Scientist: The target is a deazaflavin-dependent oxidoreductase of the nitroreductase family, from Chloroflexota. Its site consists of helices near the N-terminus, neighboring loops and a helix later in the chain.

The target sequence is: MKWIFRQFMRFQIYMYRRSGGKRFGHMRGMPILLLTTTGRKTGKQHVTPVMYFRDGNNYVITASYGGLDKQPSWFLNLRANPQVSIEVDGMTESVTAHQANPEEKKRLWALLVKQAPFFEDYQKKTTRDIPIVILESIDGTSPVS

The starting design, a 71-residue minibinder, is: DNKLPPKPGETPEQQALRQELYDHMEKLHELGVIALMQIPTGADPKKLIRTLAEMAKVIPEIIDVARKLAQ

Co-folded model of the target and the binder:
Amino acid sequence: MKWIFRQFMRFQIYMYRRSGGKRFGHMRGMPILLLTTTGRKTGKQHVTPVMYFRDGNNYVITASYGGLDKQPSWFLNLRANPQVSIEVDGMTESVTAHQANPEEKKRLWALLVKQAPFFEDYQKKTTRDIPIVILESIDGTSPVS
Amino acid sequence: DNKLPPKPGETPEQQALRQELYDHMEKLHELGVIALMQIPTGADPKKLIRTLAEMAKVIPEIIDVARKLAQ
């Protein structure tokens, strides 16, 4: 099962990149980005497709893992090294990641479930408090939000 | 916009078929991911059955387009 899921993700990454980000860019109706993290034990780069939404100039992702009781590897890697890169719509960008604090999570979780109600089902399946991660552009963000 | 750029020598009909093939493959892939996540999270079996049934509907569409491209 884990190996099969990995092949589906590898195929999605390949097709996403081959199409310049125009195809295979959604999961369950939400857009995805390709998150590159550095393995905290190996130092190797890992690419993971992750659902996201926008909050102002920031990208917001969740470590939901489909409601499983364990954190995804990318979240653990990101906590150890928050300087990461993302690929969105065929363009690569460096970002700084931080886990939403409880106040931020309350707001962002509400925005998430409004557009993607199935995330409530994920939270119901686990006792883990599902982390939300905010990705901020390193180039600086416009103050217009 | 999900429109693929044309390939060299590709006719408009061939490009339209290639677009249709990607649409079906993309749908099948999304359904497959949903099904793979439904199993370990203990989802309602009726949801898994519906997901598998949707996948079964997409497979003939892929075959039909592939046959047209092979001609």

How do the two meet?

Colleague: Every structure and binding outcome here is computed, and none is measured. The binder's first helix lies against a hydrophobic patch that includes target Met1, Ile4, Phe5 and Phe8, and against the target loop carrying Arg23, Phe24, Met27 and Arg28. Its far end reaches target Gly66, Leu68 and Lys125. Each mutant is compared with the parent sequence, meaning the best design up to that point.

Scientist: What does Tyr22→Phe do, in the binder's first helix?

Colleague: The mutant is predicted to bind more weakly. Phenylalanine rests against target Met15 and Arg23 as tyrosine does, but binder Asn2 and Glu26 lose their packing against Arg23. The missing hydroxyl may help organize this region, so tyrosine stays.

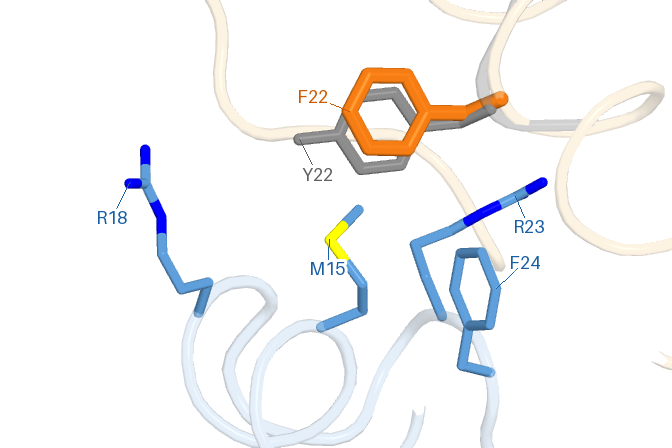
Binder Tyr22→Phe is shown with the old side chain in gray, the new one in orange, and target Met15, Arg18, Arg23 and Phe24 in blue. These views use one predicted model apiece and draw its polar contacts as dashes; the discussion ignores those that don't recur across predictions.

Scientist: And Met37→Leu, farther along that helix?

Colleague: Predicted affinity is higher, and this becomes the parent sequence. Methionine touches target Phe5 and Gly66, while leucine here touches only Phe5. Elsewhere, binder Glu30 gains a hydrogen bond to the backbone of target Arg28, and binder Val33 meets target Met27. The shorter hydrophobic side chain may let the helix settle against that loop.

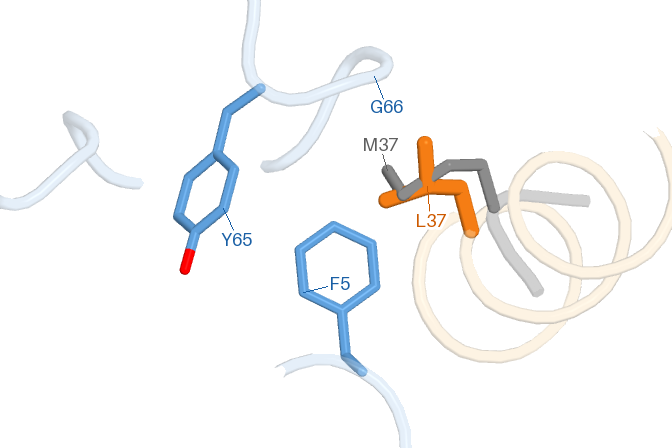
Binder Met37→Leu is shown with target Phe5, Tyr65 and Gly66.

Scientist: How does Asn2→Tyr fare, in the binder's N-terminal loop?

Colleague: It comes out far behind in the prediction. Asn2 lies against target Arg23 and makes a backbone hydrogen bond with it. The mutant cannot be placed reliably on the target, so its contacts are unknown. A bulky ring may simply not fit there.

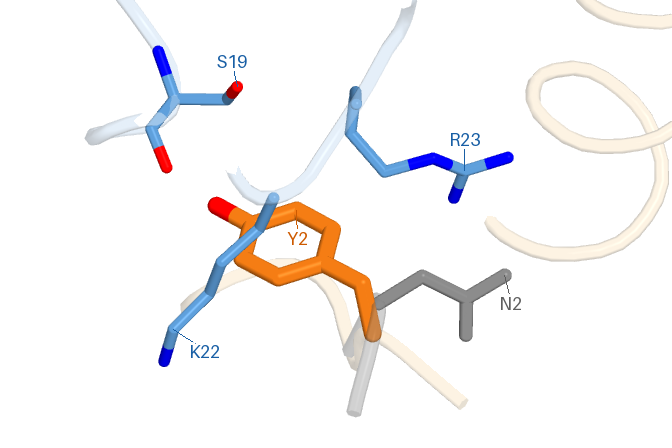
Binder Asn2→Tyr is overlaid on the parent's pose, beside target Ser19, Lys22 and Arg23.

Scientist: What about Glu30→Ile, midway along the first helix?

Colleague: That change is predicted to impair binding severely. Glutamate contacts target Met27 and hydrogen-bonds to the backbone of target Arg28. No dependable binding arrangement emerges for the mutant. Isoleucine's side chain cannot make that bond, and it might leave a polar backbone group covered without a partner.

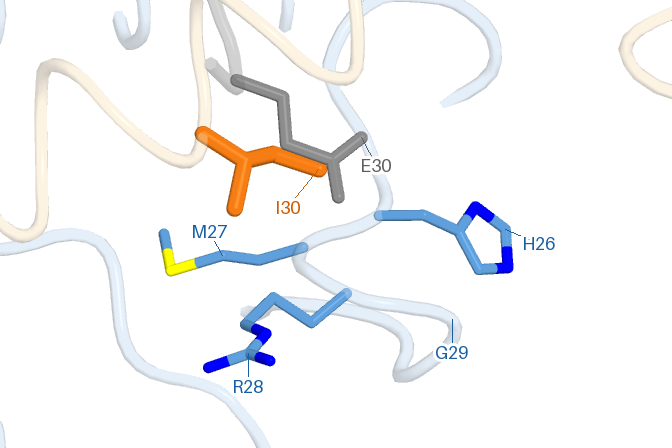
Binder Glu30→Ile appears beside target His26, Met27, Arg28 and Gly29.

Scientist: In the binder's second helix, what comes of Lys47→Arg?

Colleague: Predicted affinity is lower. Lysine only grazes target Asp121, whereas arginine forms a salt bridge with it. But arginine also brings its positive charge near target Arg28, and binder Val33 loses contact with target Met27. Those costs appear to outweigh the salt bridge.

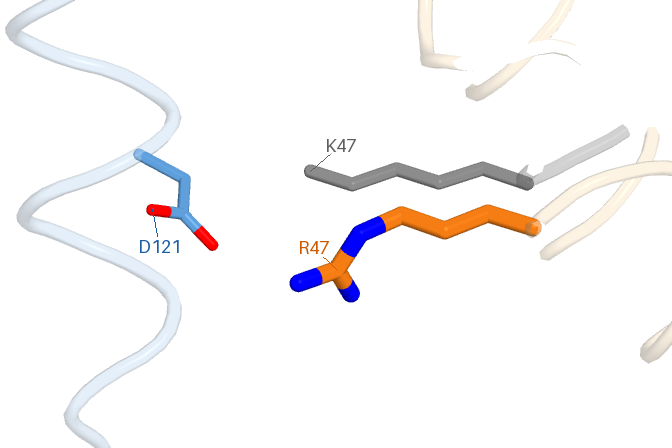
Binder Lys47→Arg is shown with target Asp121.

Scientist: Back in the first helix, what does Glu26→Ala do?

Colleague: This mutant is predicted to bind far more weakly. Glu26 nestles against target Arg23 and Phe24, forming a salt bridge with the arginine and a hydrogen bond to the phenylalanine's backbone. A methyl side chain can make neither, which may explain why the mutant's position on the target is uncertain.

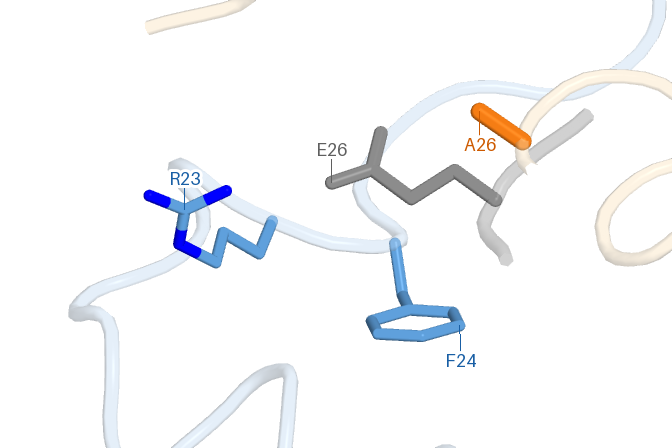
Binder Glu26→Ala appears with target Arg23 and Phe24.

Scientist: How does the binder respond to Tyr22→Leu?

Colleague: It comes out behind in the prediction. Leucine keeps tyrosine's contact with target Arg23 but not with Met15. Binder Leu4, Val33 and Pro40 also lose their respective contacts with target Arg23, Met27 and Leu68. Hydrophobic character alone seems insufficient at this position.

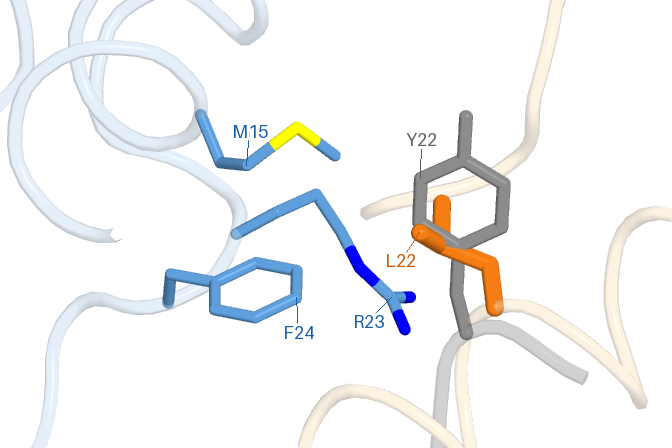
Binder Tyr22→Leu is drawn with target Met15, Arg23 and Phe24.

Scientist: And Leu36→Ala, toward the far end of the first helix?

Colleague: The change is predicted to impair binding. Leucine fits among target Met1, Ile4, Phe5 and Phe8, while alanine only brushes Ile4 and Phe8. This hydrophobic patch probably needs a side chain large enough to cover it and exclude water.

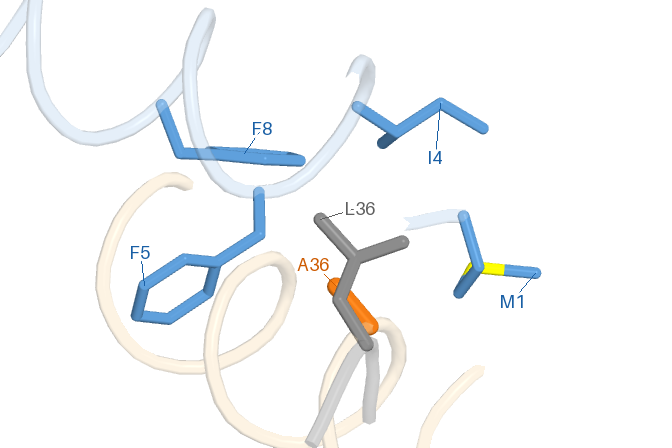
Binder Leu36→Ala is shown among target Met1, Ile4, Phe5 and Phe8.

Scientist: What happens with Glu30→Ser in the binder?

Colleague: Predicted affinity is much lower, and the modelled complex is too uncertain to interpret. Serine can form hydrogen bonds, but it is probably too short to replace glutamate against target Met27 and the Arg28 backbone. Together with the isoleucine mutant, this suggests a need for both reach and a polar, perhaps charged, tip.

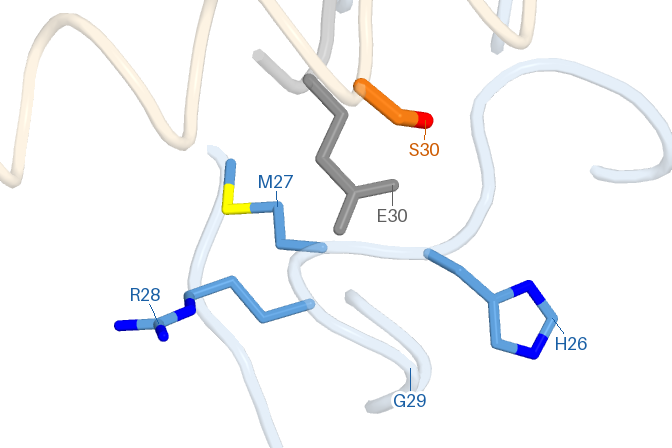
Binder Glu30→Ser is drawn beside target His26, Met27, Arg28 and Gly29.

Scientist: What about Asp23→Gln, in the binder's first helix?

Colleague: That mutant is predicted to bind more weakly. Binder Asp23 forms a salt bridge with target Arg23, which the neutral glutamine hardly contacts. Packing is also lost between binder Asn2 and that arginine, and between binder Val33 and target Met27. The negative charge likely matters, although side-chain length changes too.

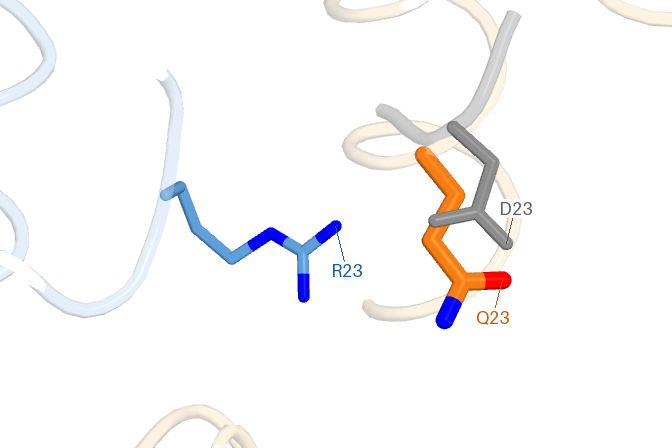
Binder Asp23→Gln is shown with target Arg23.

Scientist: How does Gly32→Leu turn out, in the same helix?

Colleague: It falls far behind the parent sequence in the prediction. Glycine makes only glancing contact with target Phe8. Leucine sits against that ring, while binder Val33 loses target Met27. These contacts don't explain so large a drop, though the extra bulk might hold the helix away from the target.

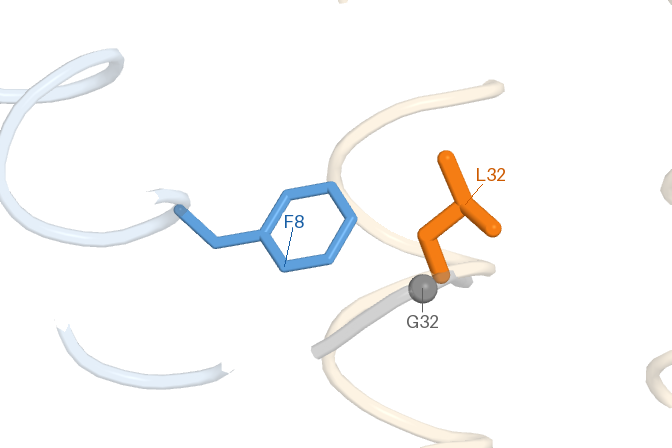
Binder Gly32→Leu appears beside target Phe8.

Scientist: And the binder change Glu26→Asp?

Colleague: Binding is predicted to be much weaker, with no trustworthy placement of the mutant. Aspartate keeps the charge but is one methylene shorter, so it may be unable to engage both target Arg23 and the Phe24 backbone. Since alanine also fares badly, the position seems to need a carboxylate at glutamate's reach.

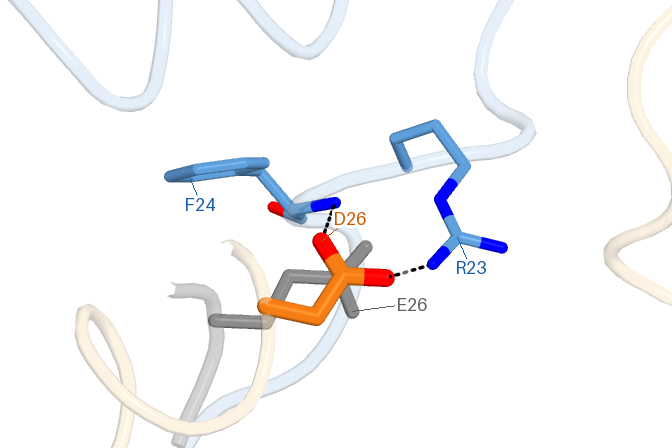
Binder Glu26→Asp is drawn with target Arg23 and Phe24.

Scientist: What does Tyr22→Thr do to the binder?

Colleague: It lowers predicted affinity. Threonine still touches target Arg23 but loses Met15, and binder Val33 parts from target Met27. Phenylalanine offers a ring, leucine hydrophobic bulk and threonine a hydroxyl, yet none matches tyrosine. That suggests a role for a hydroxyl held at the end of a long aromatic side chain.

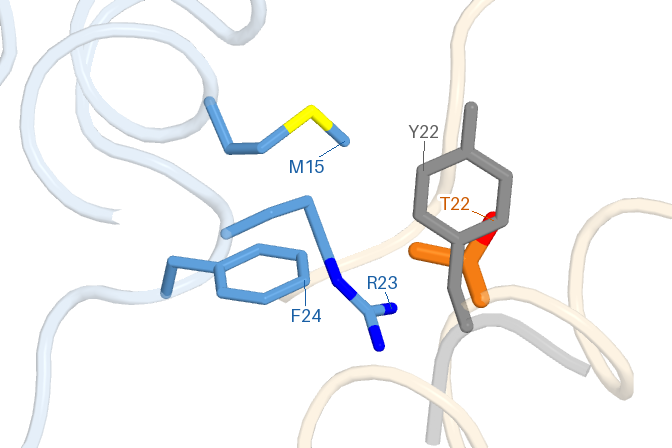
Binder Tyr22→Thr is shown with target Met15, Arg23 and Phe24.

Scientist: About a turn earlier in the helix, what comes of Gln19→Asn?

Colleague: The mutant is predicted to bind more tightly. Glutamine scarcely contacts target Arg23, whereas asparagine hydrogen-bonds to it, and binder Glu30 gains packing against target Arg28. The shorter side chain may present its amide at a better angle. Asn19 joins Leu37 in the parent sequence.

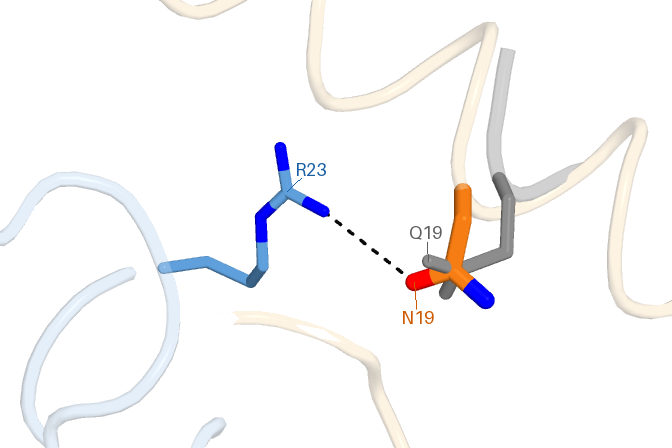
Binder Gln19→Asn appears with target Arg23.

Scientist: How about Ile34→Lys, also in the first helix?

Colleague: That is predicted to impair binding. Isoleucine lies against target Arg28, and lysine puts a positive charge beside that arginine. Binder Glu30 loses its packing against target Met27 and Arg28, and binder Val33 loses Met27 as well. Charge repulsion plausibly loosens this stretch of the interface.

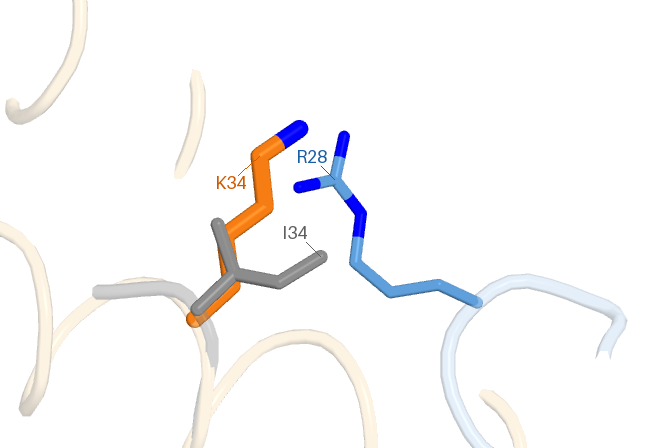
Binder Ile34→Lys is drawn beside target Arg28.

Scientist: What does Thr41→Gln do, at the tip of that helix?

Colleague: Predicted affinity is about the same, so threonine stays. Threonine touches target Leu68 and Lys125. Glutamine gives up Leu68, keeps Lys125, and hydrogen-bonds to both that lysine and the backbone of target Gly66. Meanwhile, binder Lys47 comes near the like charge of target Lys125. The gains and costs may cancel.

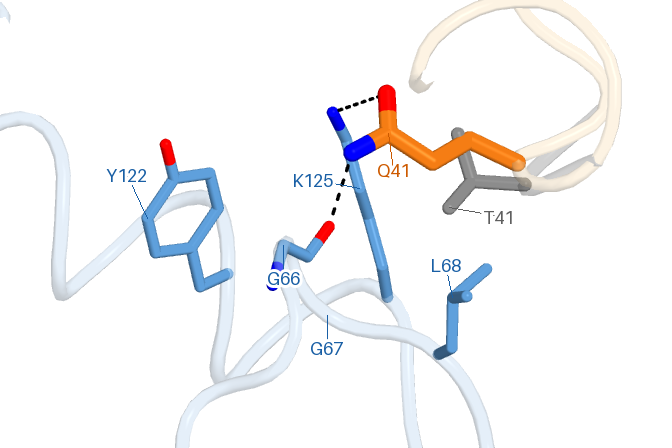
Binder Thr41→Gln is shown with target Gly66, Gly67, Leu68, Tyr122 and Lys125.

Scientist: And at the neighboring binder position, Pro40→Met?

Colleague: It comes out ahead in the prediction and is carried forward. Proline touches only target Leu68, while methionine also reaches target Met1 and Phe5. Its long, flexible side chain seems suited to bridging these hydrophobic residues. Removing proline may also favor the helix.

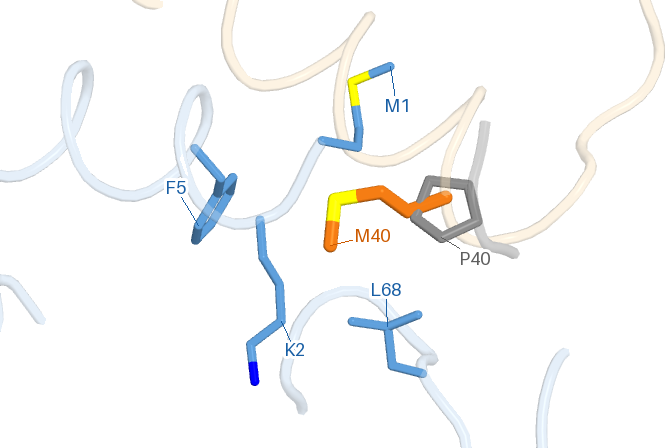
Binder Pro40→Met appears among target Met1, Lys2, Phe5 and Leu68.

Scientist: Which design is best overall?

Colleague: The one combining Met37→Leu, Gln19→Asn and Pro40→Met. It is predicted to bind far more tightly than the starting design, and its interface is modelled with confidence.

Its sequence is: DNKLPPKPGETPEQQALRNELYDHMEKLHELGVIALLQIMTGADPKKLIRTLAEMAKVIPEIIDVARKLAQ

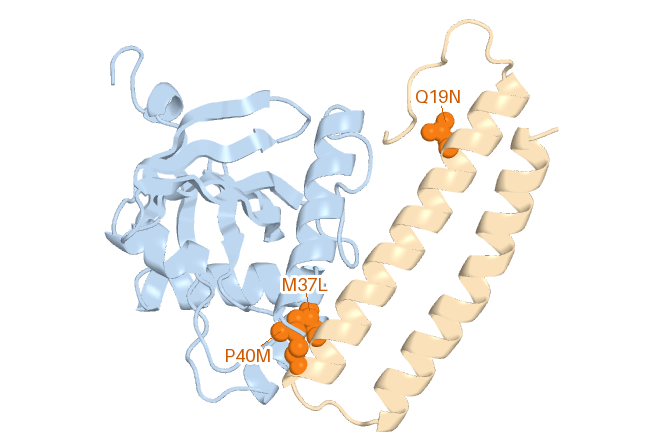
The whole final complex shows the target in pale blue and the binder in pale orange, with side chains that differ from the start as orange spheres.

Scientist: So what does this target want from a binder?

Colleague: Along the target's arginine-bearing loop, the predictions favor acidic and polar side chains of particular lengths. Binder Glu26 and Glu30 bond to the loop's backbone, while binder Asn2, Asn19, Asp23 and Glu26 surround target Arg23. Binder Tyr22 spans target Met15 and Arg23, and in the final model it also hydrogen-bonds to target Arg18.

On the hydrophobic patch, they favor substantial nonpolar side chains, namely binder Leu36, Leu37 and Met40. Binder His29 and Val33 also cover target Phe8, though no mutant tests them.

The predictions argue against bulk at binder Asn2 or Gly32, shortening either glutamate, removing the acidic charges, replacing Tyr22, trimming Leu36, or placing positive charge near target Arg28. They also suggest that an added bond or contact is worth little when it disturbs the fit elsewhere.